Mutating a nanobody against a bacterial glyoxalase-like domain-containing protein

Target, a bacterial glyoxalase-like domain-containing protein (possibly a single domain of it): MRFELDHLFVCTAPGAPEAEKLVEFGLHEGPPNRHPGQGTANRRFAFANAMIELLWVSDAHEAQSERARRTLLWERWSGREAEASPFGICLRPADSSSTEPPFPAWQYRPTYLPDPLLMYIGDAGIEEPMWVYLDFMRRSQS

Starting nanobody, numbered sequentially along the chain: DVQLQASGGGSVQAGGSLRLSCVASQNILSFLWMGWYRQVPGSQRERVALIYAESLNYAGSVEGRFTISRDNAKNSIYLQMNNLKPEDSAVYYCRAGKDKDYWGQGTQVTVSS

Computed backbone of the complex, before any changes:
């Protein structure tokens, strides 16, 4: 197996009120993130070797910016209860030799990622889950 | 607001070792990422090593020789530099990302042949 699941994201209402139900069910919430320049923010629930990200648009102007617009995150989030799939599937290499994304992709360099890191974004439309490959991510070793 | 203080630079002969430290003024778990960059005069700063979440990322030129680590209790990250080469001579900067990029002051590393 050349790749594995790093995390899933689900588009939610702002602030991810759904997270309260997950906490009530006993899931452990980790630190939240913000994505400056991309206009998104999250609340996160970590598992042993995967994570669930509850994601929303926190800044509509940034999410519609020239750099972020091609990700279709604004359209996906806005259409999450209609035509858009609210899900994203984020993969990582299963071993250290794997660097090629497992699907046709374009390179995305969000301003919040330090150079030379980048993301590989799949070409699927918003009716399908967003596919992301994070070649710089690794399985945690304990 | 956010302050990053790097230390541990110095002069060493080729093949030697140094350990850099960077202390943050805030809980380092609040950063999306942290790491080390270096700059030779006249060149752009380049990534040496990064911690993004639990994942470590290295420049190819230092992989196997340098090790980045963090100590959450001390609000610090470290760079252990082994088998140093003259081309490792540079000013080393601690850097972290949160709401924006934060840079520490540089610490000079000089490797003589």

Every structure here was predicted, and every binding outcome was inferred from those structures without any measurement.

Mutant 1. S55Y+R95K+K98M was made in the starting nanobody, the first parent. In CDR2, S55 lay against target M137 and hydrogen-bonded to the backbone of target R138. In CDR3, R95 grazed target P114 and D115, and K98 grazed target P36. The variant was predicted to perform far worse than the parent and was dropped. Y55 kept target M137 but traded the backbone bond for a hydrogen bond and packing with target D6, while binder Y52 lost target F136. K95 had no stable contact, and M98 only brushed target R34. The bulky tyrosine may have displaced CDR2, although its effect was not isolated.

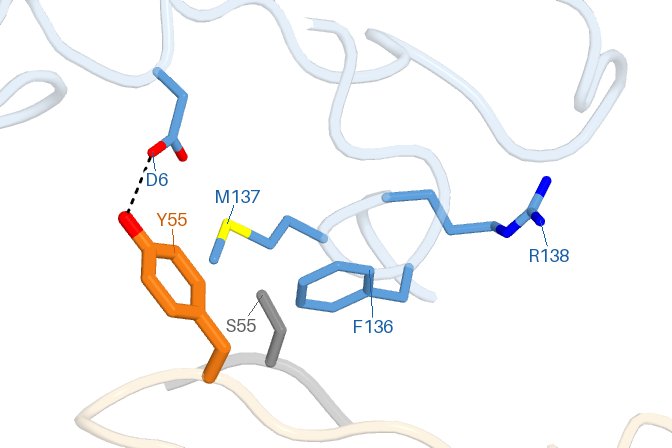
S55Y, with the old side chain in gray, the new one in orange, and target D6, F136, M137 and R138 in blue. Throughout, dashed lines are the polar contacts of just the one model drawn; some don't hold up in repeat predictions, and the text doesn't count them.

Mutant 2. L29D replaced a CDR1 leucine that had no lasting contact with the target. Tighter binding was computed, and this mutant became the parent. D29 only skimmed target P31, while binder Y52 gained packing against target P114. Aspartate may have suited a peripheral site better than a hydrophobic side chain did, but its own contact explained little.

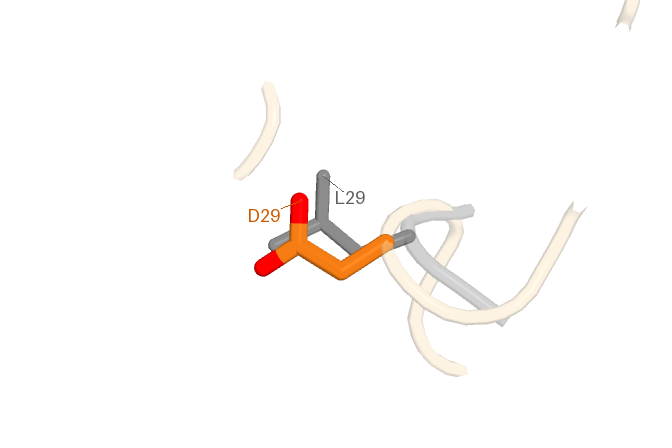
L29D, with no target residue near enough to be drawn.

Mutant 3. Y52F+R95H+K98F altered CDR2 and CDR3. Y52 rested on a hydrophobic patch formed by target L113, P114, L117, F136 and M137. R95 lightly touched target P114 and D115, as K98 did target R34 and P36. Predicted binding suffered badly, and the parent was kept. The complex could not be modeled reliably, so no new contacts could be read. Loss of the tyrosine hydroxyl, loss of positive charge in CDR3, or both could have been responsible.

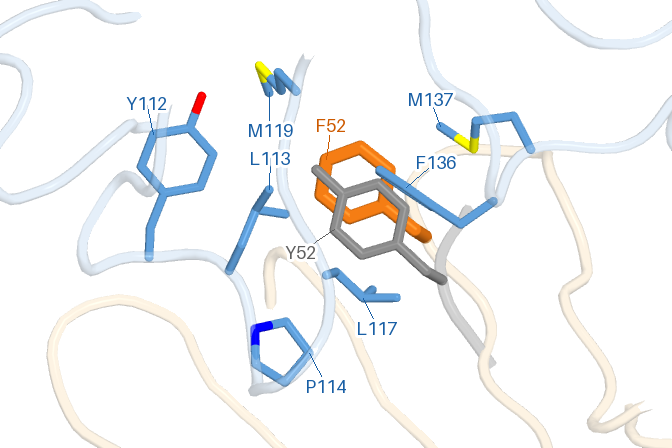
Y52F among target Y112, L113, P114, L117, M119, F136 and M137.

Mutant 4. Y52K alone put a lysine in place of the ring on that hydrophobic patch. As modeled, it appeared to impair binding severely, and it was discarded. No dependable binding arrangement emerged. Lysine probably could not replace the broad aromatic surface, and its charge would have been costly to bury among nonpolar side chains.

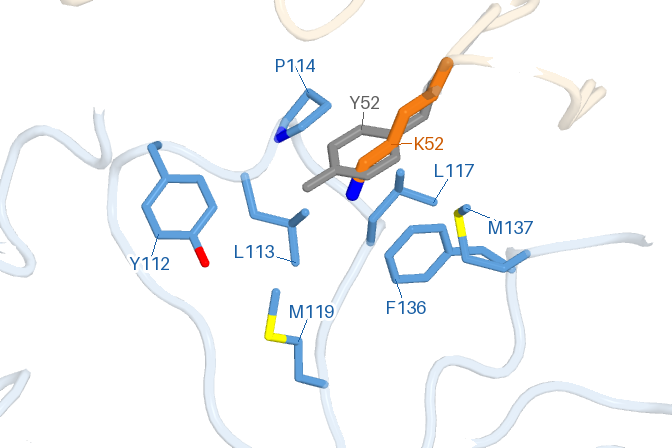
Y52K laid onto the parent's pose, with target Y112, L113, P114, L117, M119, F136 and M137.

Mutant 5. W33L changed the CDR1 tryptophan that hydrogen-bonded to the backbone of target Y112 and lay against target P114. This variant performed far worse than the parent in the prediction and was not kept. Its position on the target was uncertain. Leucine has neither a side-chain hydrogen-bond donor nor a flat ring to set against proline, so both interactions were probably compromised.

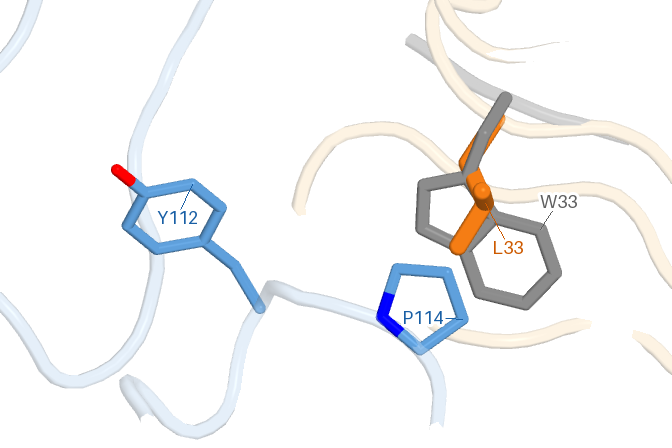
W33L laid onto the parent's pose, beside target Y112 and P114.

Mutant 6. E54D shortened a CDR2 side chain that made glancing contact with target S140. Computed binding was tighter, and the parent now carried L29D+E54D. D54 touched target S140 just as lightly, so the contacts did not explain the gain. One possibility was that aspartate held the same charge with less flexibility to lose on binding.

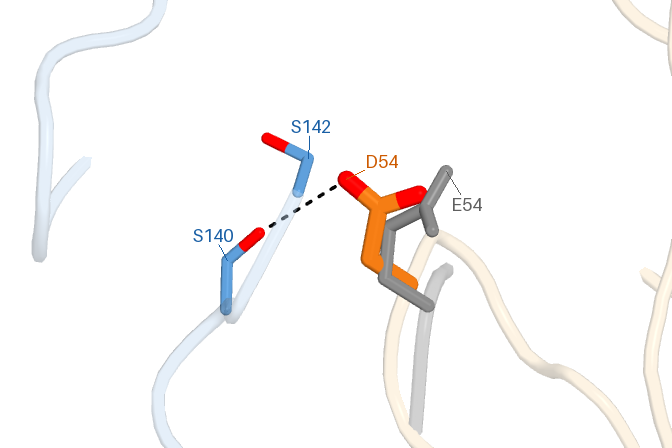
E54D near target S140 and S142.

Mutant 7. A53G+S55Q+G97L came next. A53 brushed target M137, S55 had its contacts with target M137 and the R138 backbone, and G97 in CDR3 had no steady partner. Predicted binding improved, and all three mutations joined the parent. G53 made no stable contact, Q55 retained the serine's interactions and added packing against target R138, and L97 settled against target P36 and Y112. Elsewhere, framework Y37 lost its hydrogen bond to the backbone of target D115, and Y52 came away from target P114. The added packing plausibly outweighed these losses, but no single mutation could be credited.

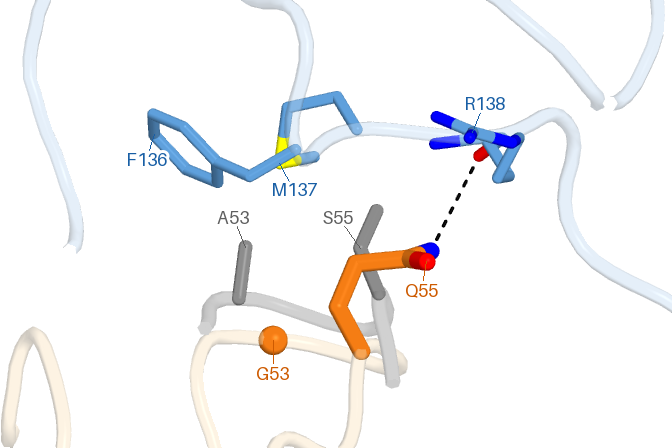
A53G+S55Q beside target F136, M137 and R138.

Mutant 8. Y52K was repeated in the new parent, where Y52 lay against target L113, L117, F136 and M137. In this model too it appeared to impair binding greatly, and the parent stood. The nanobody again had no trustworthy placement, suggesting that the new packing at binder positions 55 and 97 could not make up for exchanging the ring for a charge.

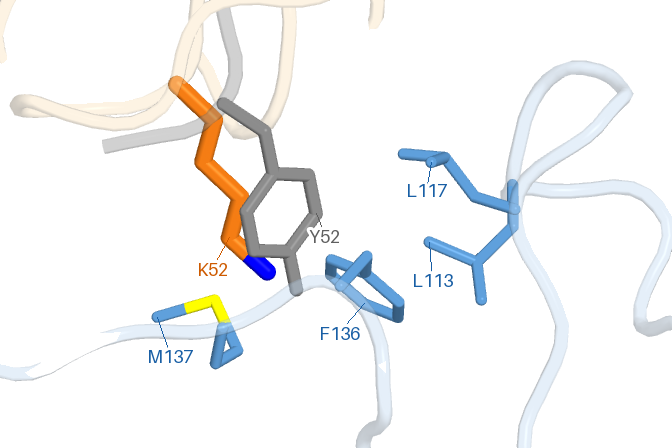
Y52K laid onto the parent's pose, with target L113, L117, F136 and M137.

Mutant 9. K100W replaced a CDR3 lysine that only grazed target P36. The variant was predicted to perform far worse than the parent and was set aside. Its bound orientation was unresolved. So faint an original contact did not account for the loss; the lysine's charge or polarity may have mattered to the loop.

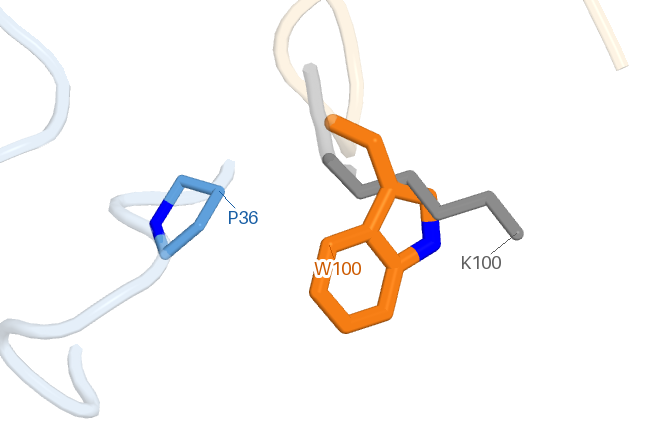
K100W near target P36.

Mutant 10. K100I put a smaller, branched hydrophobic residue at the same site beside target P36. Much weaker binding was computed, and K100 stayed. I100 formed no persistent target contact. Taken with the tryptophan result, this pointed to a preference for a charged or polar residue here more than to a simple size limit.

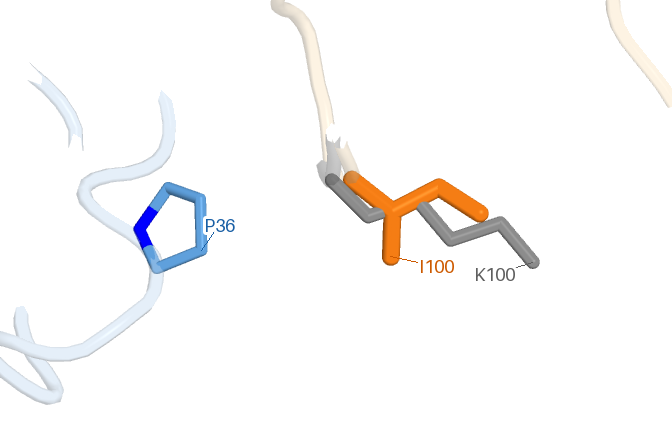
K100I near target P36.

Mutant 11. F31R+L50G+Y52P spanned CDR1 and CDR2. F31 skimmed target N33, L50 pressed against target P114 and L117, and Y52 covered its hydrophobic patch. Modeled binding suffered heavily, and none of the mutations was retained. No reliable complex was obtained. Glycine and proline probably removed much of the CDR2 packing and may have distorted its backbone, though their effects could not be separated from that of F31R.

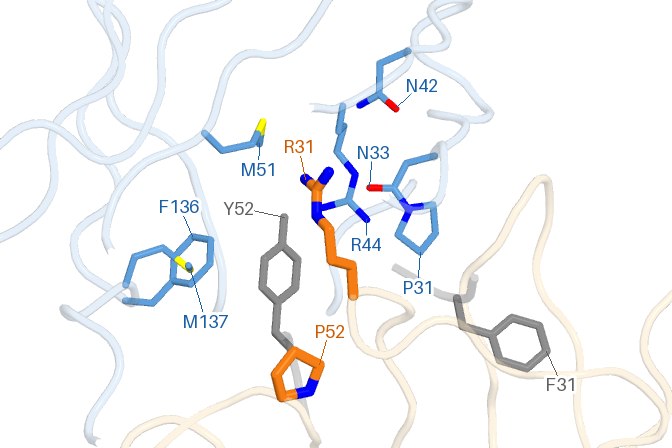
F31R+Y52P laid onto the parent's pose, with target P31, N33, N42, R44, M51, F136 and M137.

Mutant 12. D29Y+S30R+Q55K involved the same loops. D29 lightly touched target P31, and S30 brushed target P31, P32 and N33. Q55 lay along target M137 and R138 and hydrogen-bonded to the latter's backbone. The combination appeared to impair modeled binding sharply and was dropped. The structure was too uncertain to assign contacts. Added positive charge, including a lysine near target R138, was a possible cause, but this was not tested separately.

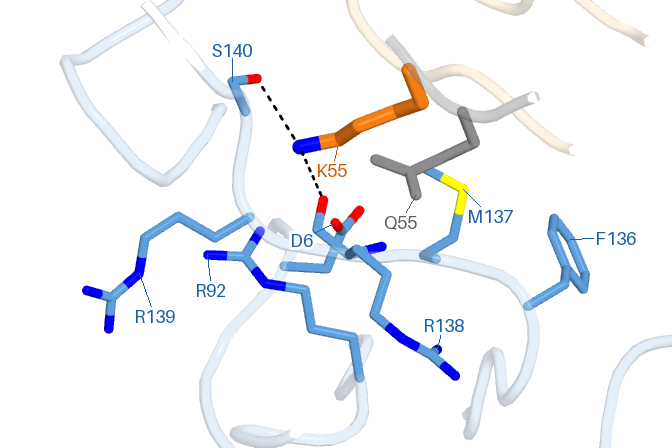
Q55K with target D6, R92 and F136 through S140.

Mutant 13. D99S changed a CDR3 aspartate that sat against target R34. The variant was predicted to perform worse than the parent, so D99 remained. S99 made only marginal contact with target R34 and P36. The smaller, neutral serine probably gave up both packing and electrostatic attraction to the arginine.

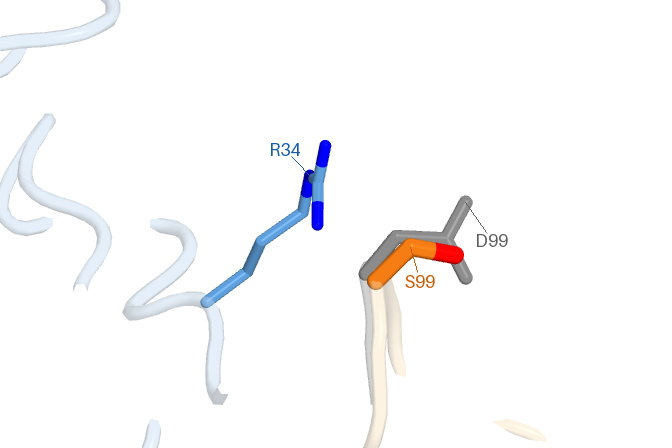
D99S beside target R34.

Mutant 14. L32R replaced the CDR1 leucine that rested against target Y112. Computed binding was far weaker, and the parent was unchanged. The mutant could not be placed with confidence. A long, charged arginine was probably a poor fit where a compact nonpolar side chain had met the target's tyrosine.

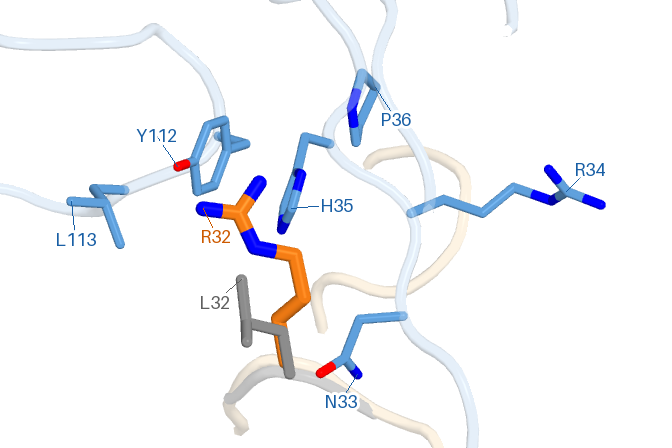
L32R laid onto the parent's pose, with target N33 through P36, Y112 and L113.

Mutant 15. D54Y changed the aspartate that, in the current parent, hydrogen-bonded to target S140. Predicted binding suffered greatly, and D54 was kept. No convincing bound structure was found. Tyrosine probably lost that hydrogen bond and crowded the site. Together with E54D, this suggested that a short acidic side chain suited the position.

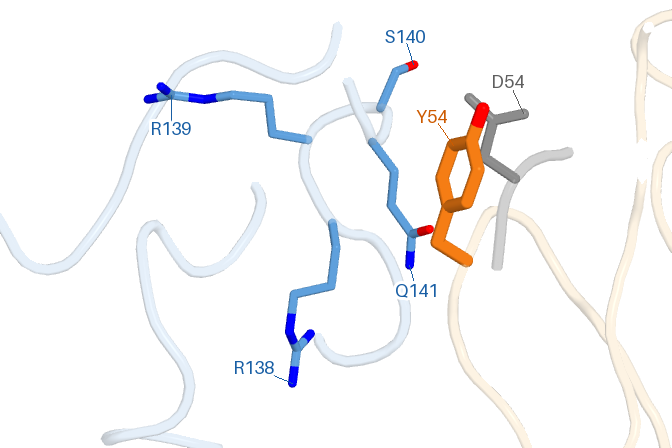
D54Y near target R138, R139, S140 and Q141.

Mutant 16. L50G, now on its own, removed the side chain that contacted target P114 and L117. In the model it appeared to impair binding severely, and it was rejected. The geometry of the complex was unreliable. Glycine probably left a hydrophobic gap and loosened the backbone. This mutation could have been enough for the loss in mutant 11, although that did not show the other two to be harmless.

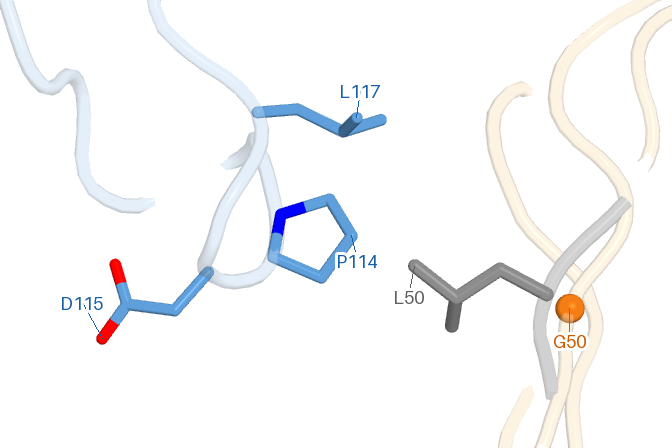
L50G laid onto the parent's pose, beside target P114, D115 and L117.

Mutant 17. N57S shortened a CDR2 residue in faint contact with target P116. The variant was predicted to perform far worse than the parent and was not carried forward. S57 kept the same faint contact, so the interface contacts offered no explanation for the large loss.

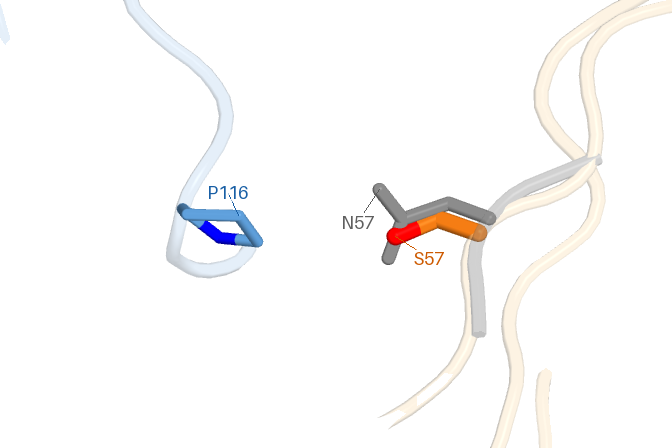
N57S near target P116.

The best design overall was mutant 7, carrying L29D+A53G+E54D+S55Q+G97L. It was predicted to bind far better than the starting nanobody, and its interface was modeled with confidence.

Final sequence: DVQLQASGGGSVQAGGSLRLSCVASQNIDSFLWMGWYRQVPGSQRERVALIYGDQLNYAGSVEGRFTISRDNAKNSIYLQMNNLKPEDSAVYYCRALKDKDYWGQGTQVTVSS

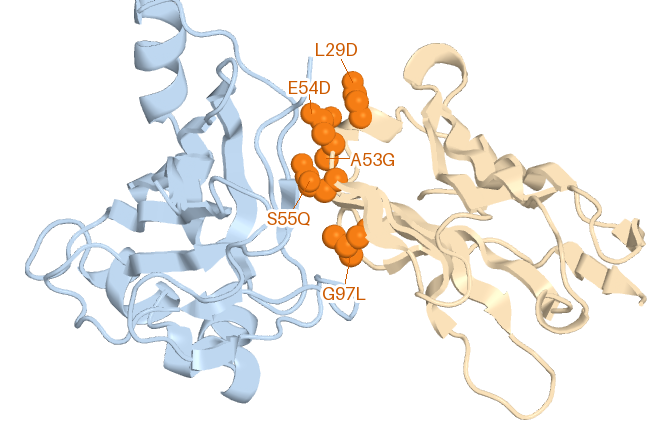
The whole final complex, with the target in pale blue, the nanobody in pale orange, and side chains that differ from the start as orange spheres.

The predictions favored a binder that covered target Y112 through L117, along with F136 and M137, with hydrophobic and aromatic side chains. Binder L32 met target Y112, W33 bonded to that residue's backbone and lay against target P114, L50 covered target P114 and L117, and Y52 bridged target L113, L117, F136 and M137. Framework R47 also rested on target P116 but was never varied.

Around this core, the predictions favored a short acid at binder position 54 near target S140 and another at 99 against target R34. Glutamine at 55 along target M137 and R138, leucine at 97 against target P36 and Y112, and glycine at 53 were favored as a set. Aspartate was preferred to leucine at 29.

The predictions argued against positive charge at binder positions 32 and 52, smaller side chains at 33 and 50, a bulky ring at 54, and hydrophobic residues at 100. They also favored keeping N57, which, like K100, showed that a residue with little target contact was not necessarily free to change.